# A nanobody against a Paracoccaceae HTH Crp-type protein

The starting design was a nanobody of 116 residues that had no well-defined place to sit on its target, an HTH Crp-type domain-containing protein from Paracoccaceae. Every structure and binding outcome described here was computed, and none was measured.

The target, possibly a single domain of the full protein: MARTRAAEVDRDGRTEVLLERFAEHYPIYQYAFVEFVVDHLTDLARSFEGDLQKMLLLAVIGQRRLRAIREAGGDPRAVPAERMSVSASRLADVTGIPRESVRRKLARMEERGWIAQAADGGWFILADESGTDTRVRRDLAEVDLRSRRRVARLVADLEALCDRPGG

The starting nanobody: EVQLVESGGGLVQAGGSLRLSCAASGSISSNNIMGWYRQAPGKQRVVVASINSKGRISYSNSVKGRFTISRDNAKNTVYLQMNSLKPEDTAVYYCWLVDEYPRMYWGQGTQVTVSS

Predicted structure:
């Protein structure tokens, strides 16, 4: 997804404005951001049986899937599993989680039906019958809804800093 | 466009054995994963065993050493030999297939009941 040069410059200018407003109203910024982080991570931890390392592993595999779909023009049905997979070795390198722990956590997520091993031995997220949704997304639908609400609230709170007088 | 038909379920005493079969038909890619999952009443489906077209096998810890998965690529058929069955193995067992794009297909399930 290429962006225009004008859009990139506008984002940089918007970023600088936001940084100034965060500094001017630092306690308000800090409270909103830390509340988001605590609530979000606590919710994710509960959803992964207290194991945020499983969440991190799944997120890395998920990013690989999204990147592969983007590179194929946005149609997940056109992407072979091997282009969406990540090896256990690569997962350990990227996350810093010991290799044996990675394998154990992947096996538990495989048992849930969330991920599988491709022919090359790498791990990928299972799609549903349509090829456009996943078992992971269906199982985590309520977590996703709560996450989107938290993000929307954070955005609204931080944007309100731009509206404060005395800036 | 892929159909899966399971067979071999039934009632068996604890300690006994059953052999499940699943035949796949339709447009099946040469690169695929076949396997089994099970769902006990009121519980989530869990993957039991899988085998890819190159013969790579995975088992859940709860069945390692008791269950053996195998496949016949010429017949597009997967088998699950279940030995030393326990009452906690009671569930509906579903055959599944994941193609190379990775779309998932599954059958209607076959009941396995292990009496104590």

Residues are numbered sequentially along each chain, without an antibody numbering scheme. Each variant made one mutation in the incumbent, meaning the best nanobody up to that point.

## The three CDR loops

The first variant carried S58G in CDR2, and its predicted affinity was lower than that of the start. Glycine took away a small hydroxyl side chain and gave the backbone more freedom. Neither design could be placed reliably on the target, however, so no particular contact explained the drop.

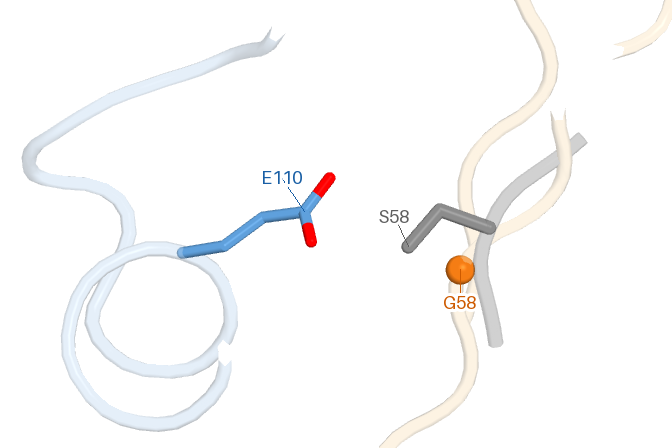
S58G is shown near target E110, with the old side chain in gray, the new residue in orange and the target in blue. Here and below, any dashes link polar atoms that lie close in one sampled model; the text counts only contacts that most of the models share.

N52F, also in CDR2, was expected to hurt. A polar amide became an aromatic ring, the kind of group that often anchors an interface when it finds a pocket. Here the nanobody's position remained uncertain, and the starting design stayed the incumbent.

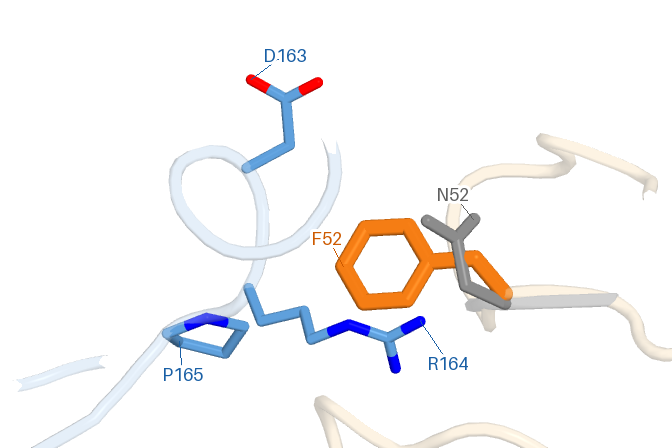
N52F is shown with target D163, R164 and P165, the old binder laid onto the new pose.

In CDR1, the I33Y variant was predicted to bind more weakly. Replacing a branched aliphatic side chain with a larger, partly polar ring produced no settled complex, which left no trustworthy contacts to compare.

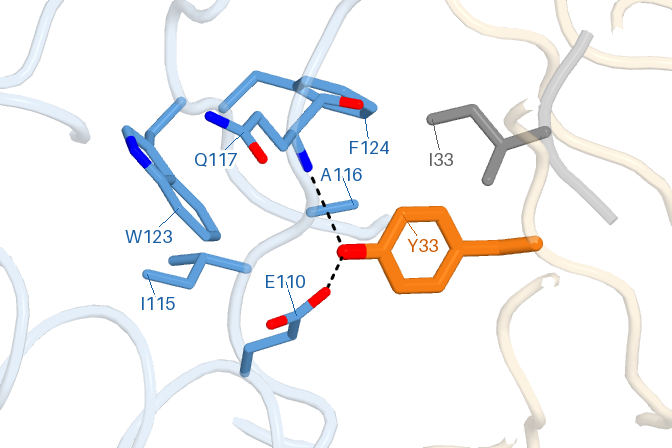
I33Y appears among target E110, I115, A116, Q117, W123 and F124.

With Y101N in CDR3, predicted affinity was again lower. This exchange went from a large ring to a small amide, and the binding mode was unresolved both before and after it. The starting sequence was kept.

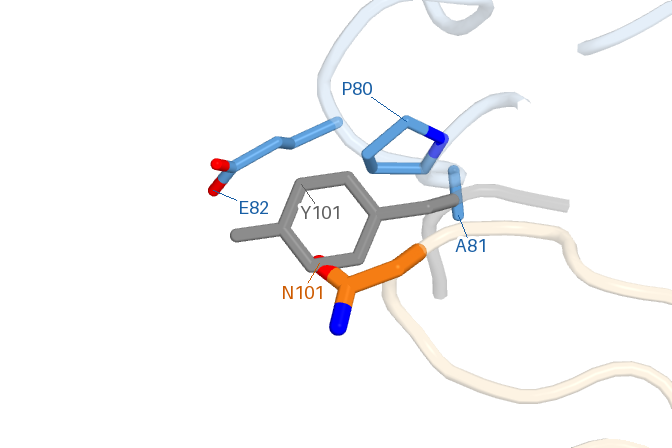
Y101N is drawn beside target P80, A81 and E82, with the old binder superimposed on the new pose.

## CDR3 and the target's 126–129 loop

Next came M104T in CDR3, and the modelled interface improved greatly. With methionine there had been no dependable pose. With threonine, the binder's backbone at 104 made hydrogen bonds to the backbone of target A127 and E129, and the new side chain added a hydrogen bond to the backbone of A127.

Threonine branches close to the main chain and favors an extended conformation, while its hydroxyl can reach a neighboring peptide group. Either property could have helped CDR3 line up along this target loop. M104T was carried forward, and the new incumbent had contacts that could be interpreted.

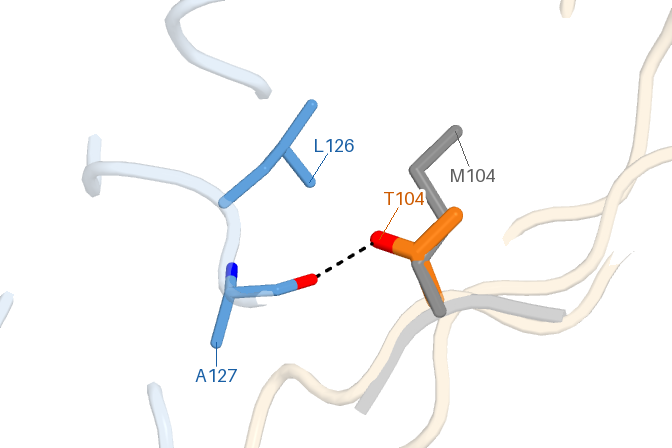
M104T is shown next to target L126 and A127.

One residue along, Y105H was predicted to bind more tightly than that incumbent. The tyrosine had rested against target E129, whereas the histidine only grazed it. A smaller, more polar ring may have been easier to accommodate beside an acidic side chain, although the contacts alone did not explain the gain. The incumbent became M104T + Y105H.

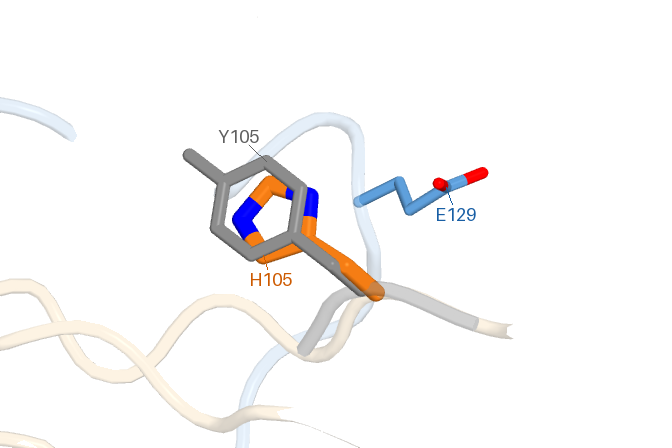
Y105H is shown alongside target E129.

## CDR3 and CDR2 across the target's surface

When Y101R was introduced in CDR3, the modelled interface deteriorated. The tyrosine had lain against target A78, V79 and P80, a nonpolar stretch where a helix gave way to a loop. Arginine exchanged that packing for a hydrogen bond to the backbone of A78, and elsewhere binder Y37 came to rest on target G113. Those additions apparently did not repay the loss of a broad ring on a hydrophobic patch, and the tyrosine stayed.

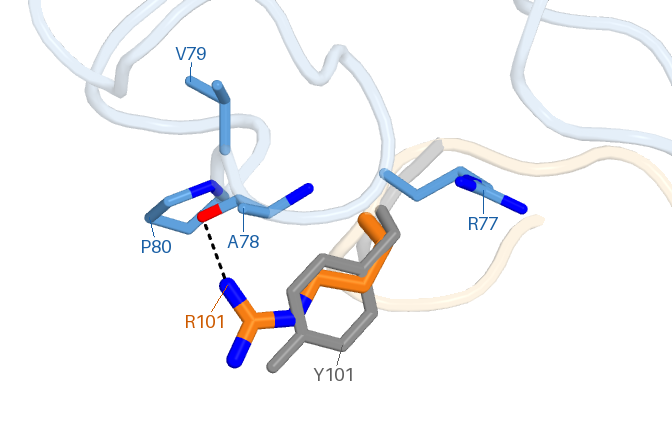
Y101R is drawn with target R77, A78, V79 and P80.

Over in CDR2, R56S lowered predicted affinity. The arginine had formed a salt bridge with target E110, and it had both hydrogen-bonded to and leaned against target Q117. Serine kept no consistent contact with the target, presumably because it was too short to span the gap. Binder Y37 again met target G113, but the variant was set aside.

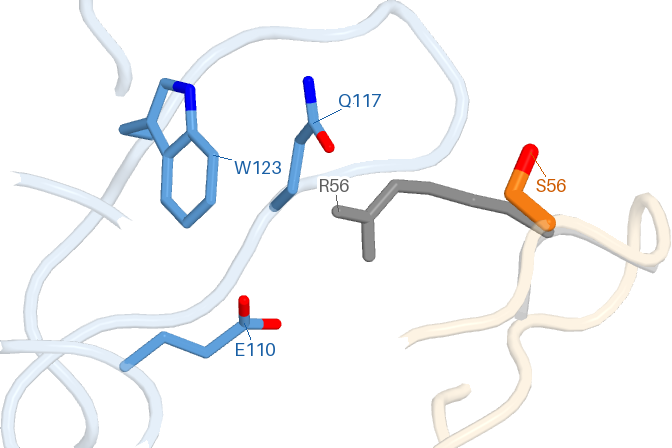
R56S appears with target E110, Q117 and W123.

Back in CDR3, the R103Y variant was predicted to bind far more weakly. The arginine had packed against target G131, and with tyrosine in its place the nanobody no longer had a reliable pose. A rigid ring may have been unable to follow the target loop as a flexible chain could, though this was only an inference. R103 was retained.

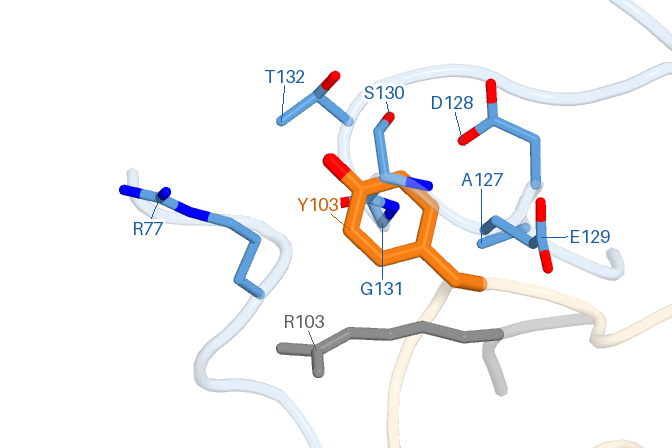
R103Y is shown with target R77 and the stretch from A127 to T132, the variant laid onto the earlier design's pose.

Y101N was then tried again, now on M104T + Y105H, and predicted affinity was much lower. Where the tyrosine had covered target A78, V79 and P80, asparagine made only glancing contact with R77, V79 and P80. The contact between binder Y37 and target G113 appeared here too, without rescuing the design. Together with Y101R, this suggested that the patch favored a large nonpolar face over either a charged chain or a short amide.

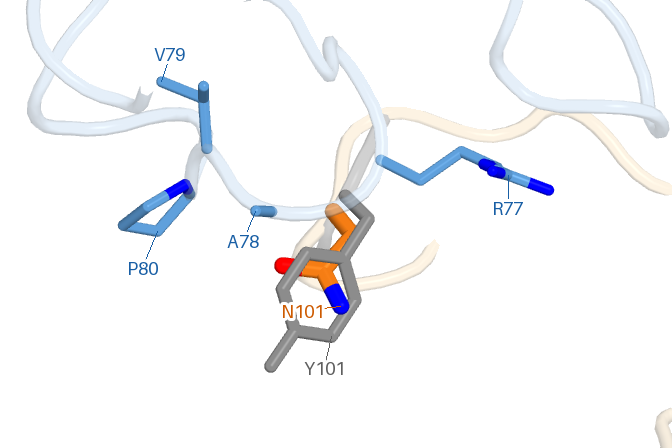
Y101N is shown beside target R77, A78, V79 and P80.

## CDR3 beside target F124 and A127

With P102L, the modelled interface deteriorated sharply. The binder's proline had nestled against target A81, M84 and F124 while its backbone hydrogen-bonded to that of target A127. Leucine left the complex without a well-defined arrangement. Although these neighbors were hydrophobic, there may have been too little room among them for a longer, branched side chain, and the incumbent stood.

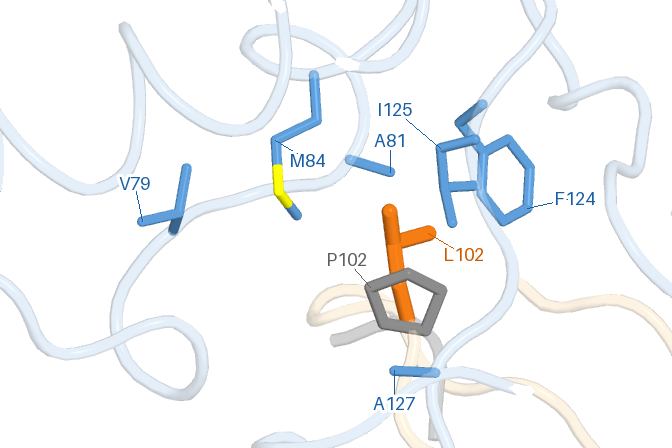
P102L is drawn among target V79, A81, M84, F124, I125 and A127.

At the same position, P102A gave higher predicted affinity. Alanine preserved the packing against target F124 and the backbone hydrogen bond to A127, while giving up the contacts with A81 and M84. The proline ring was therefore dispensable, which made bulk the likelier problem with leucine. A small residue may have let the two backbones settle together more comfortably. The incumbent became P102A + M104T + Y105H.

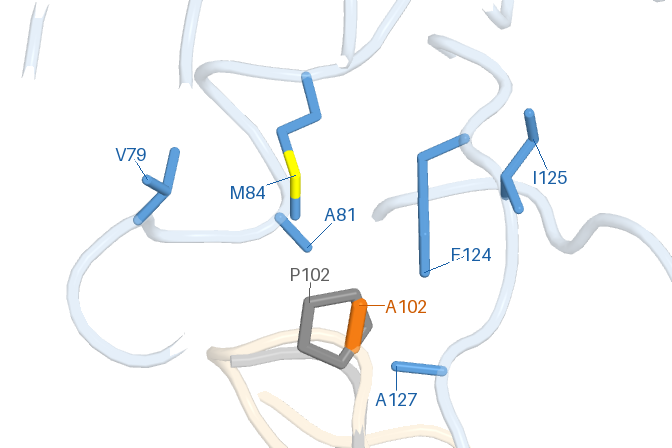
P102A is shown with target V79, A81, M84, F124, I125 and A127.

## Polar side chains in the CDRs

The conservative CDR2 mutation R56K left predicted affinity about the same. In this incumbent the arginine hydrogen-bonded to target Q117 and lay against it, but its earlier salt bridge to E110 was no longer evident. Lysine kept the packing and lost the hydrogen bond. Set beside the serine result, this suggested that a long, positively charged side chain mattered more than that particular bond. With nothing gained, the incumbent kept R56.

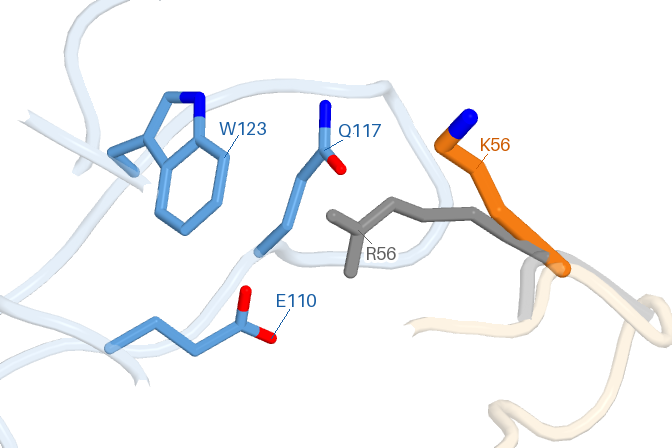
R56K is drawn near target E110, Q117 and W123.

In CDR1, N31G was expected to make little difference. The asparagine had only brushed target E82 and A119, and glycine had no persistent contact at all. There seemed to have been little to lose at this position, and the mutation was not adopted.

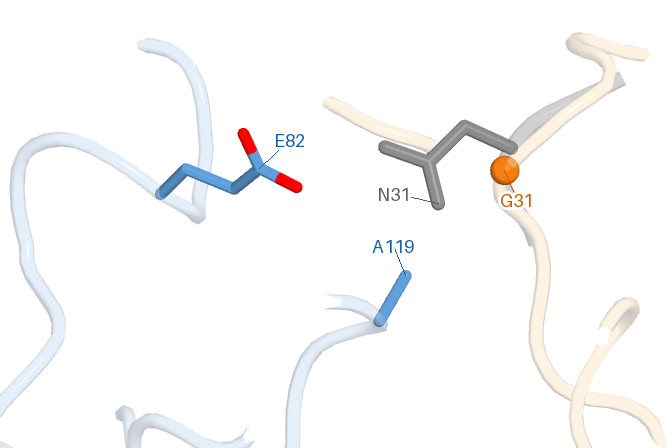
N31G appears with target E82 and A119.

The CDR3 variant R103N was predicted to bind more weakly. The arginine's packing against target G131 gave way to faint contacts with A127, D128, E129 and G131. Both a ring and a short amide had now fallen short of arginine. Its reach and flexibility may have counted, as may its positive charge near the target's acidic D128 and E129, although no salt bridge was seen.

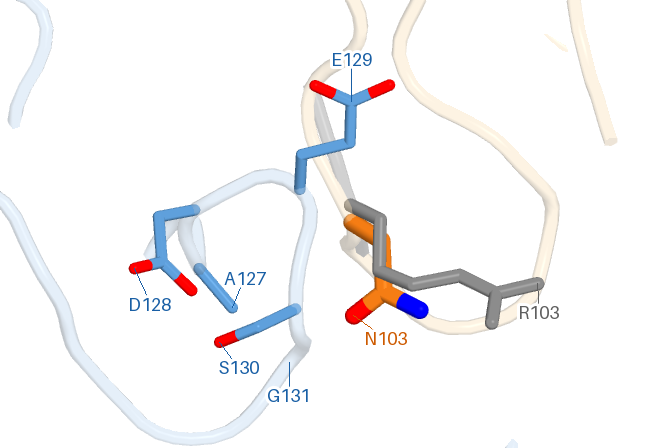
R103N is shown along target A127, D128, E129, S130 and G131.

For N31K in CDR1, predicted affinity was essentially unchanged. Lysine replaced the asparagine's light contacts to target E82 and A119 with a salt bridge to E82. Such a pair can be worth little at an exposed edge, where water competes for both charges and a flexible side chain must be held still. That reading also fitted the neutral result with glycine, and N31 remained.

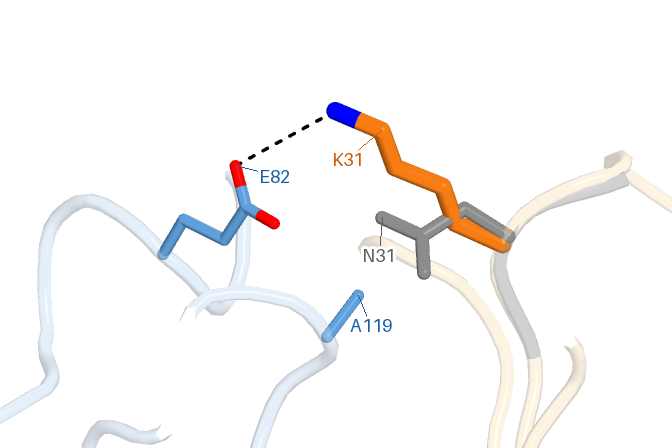
N31K is drawn beside target E82 and A119.

In CDR2, K54L was expected neither to help nor to hurt. The lysine had rested on target A119, while leucine hardly reached it. Removing the charge and loosening the contact had so little net effect that this position probably contributed only modestly. The incumbent was unchanged.

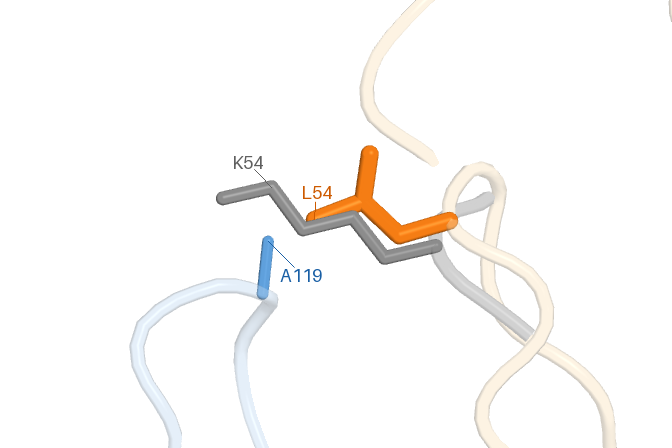
K54L is shown next to target A119.

## CDR1 and the target's strands

The modelled interface deteriorated with I33S in CDR1. The isoleucine had pressed against target F124, an aromatic residue on a strand. Serine lost that contact and merely skimmed target Q117. The likely cost was hydrophobic cover for the ring, which a small hydroxyl side chain could not supply. Tyrosine had also fared worse here, though in a design without a settled pose, so that comparison said less about fit.

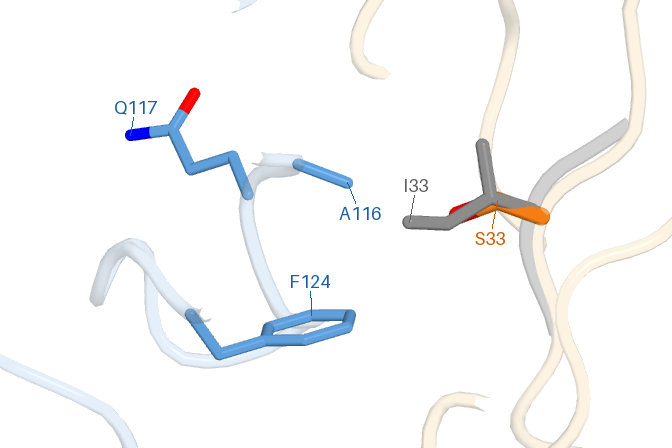
I33S appears with target A116, Q117 and F124.

## The whole interface

The best design overall was P102A + M104T + Y105H, with all three mutations in CDR3. It was predicted to bind far more tightly than the start, and its interface was modelled with confidence.

Its sequence: EVQLVESGGGLVQAGGSLRLSCAASGSISSNNIMGWYRQAPGKQRVVVASINSKGRISYSNSVKGRFTISRDNAKNTVYLQMNSLKPEDTAVYYCWLVDEYARTHWGQGTQVTVSS

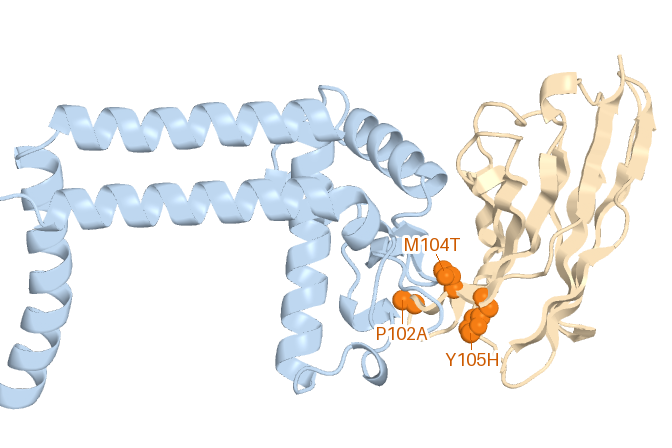
The whole final complex is shown with the target in pale blue, the binder in pale orange and the side chains that differ from the start as orange spheres.

In this complex, binder I33, V98 and A102 gathered around target F124, while binder W96 and V98 covered target L126. Binder A102 and T104 both made backbone hydrogen bonds with target A127, although the earlier bond from T104 to target E129 was no longer evident. The backbone of binder E100 paired with that of target A81, and in CDR2, S58 hydrogen-bonded to target E110.

The framework took part as well. Binder Q44 and R45 hydrogen-bonded to target R135, and binder V47 and S60 lay against target E111, with V47 adding a backbone hydrogen bond. These framework positions, like W96, V98 and E100, were never mutated, so their importance went untested.

What the predictions favored above all was a CDR3 able to pair with the target's backbone at A127, with threonine at binder position 104, a small alanine at 102 and histidine in preference to tyrosine at 105. Around that core, they favored an aromatic face at 101 for target A78 to P80 and a branched hydrophobic residue at 33 for target F124. They also preferred long basic side chains: arginine at 103 beside target G131, and arginine or lysine at 56 against target Q117. Binder positions 31 and 54 tolerated the mutations tried, and even a new salt bridge from 31 brought no predicted gain. The changes to avoid, by these predictions, were added bulk at 102, a ring or short amide at 103, loss of the ring at 101, and shortening 33 or 56 to serine.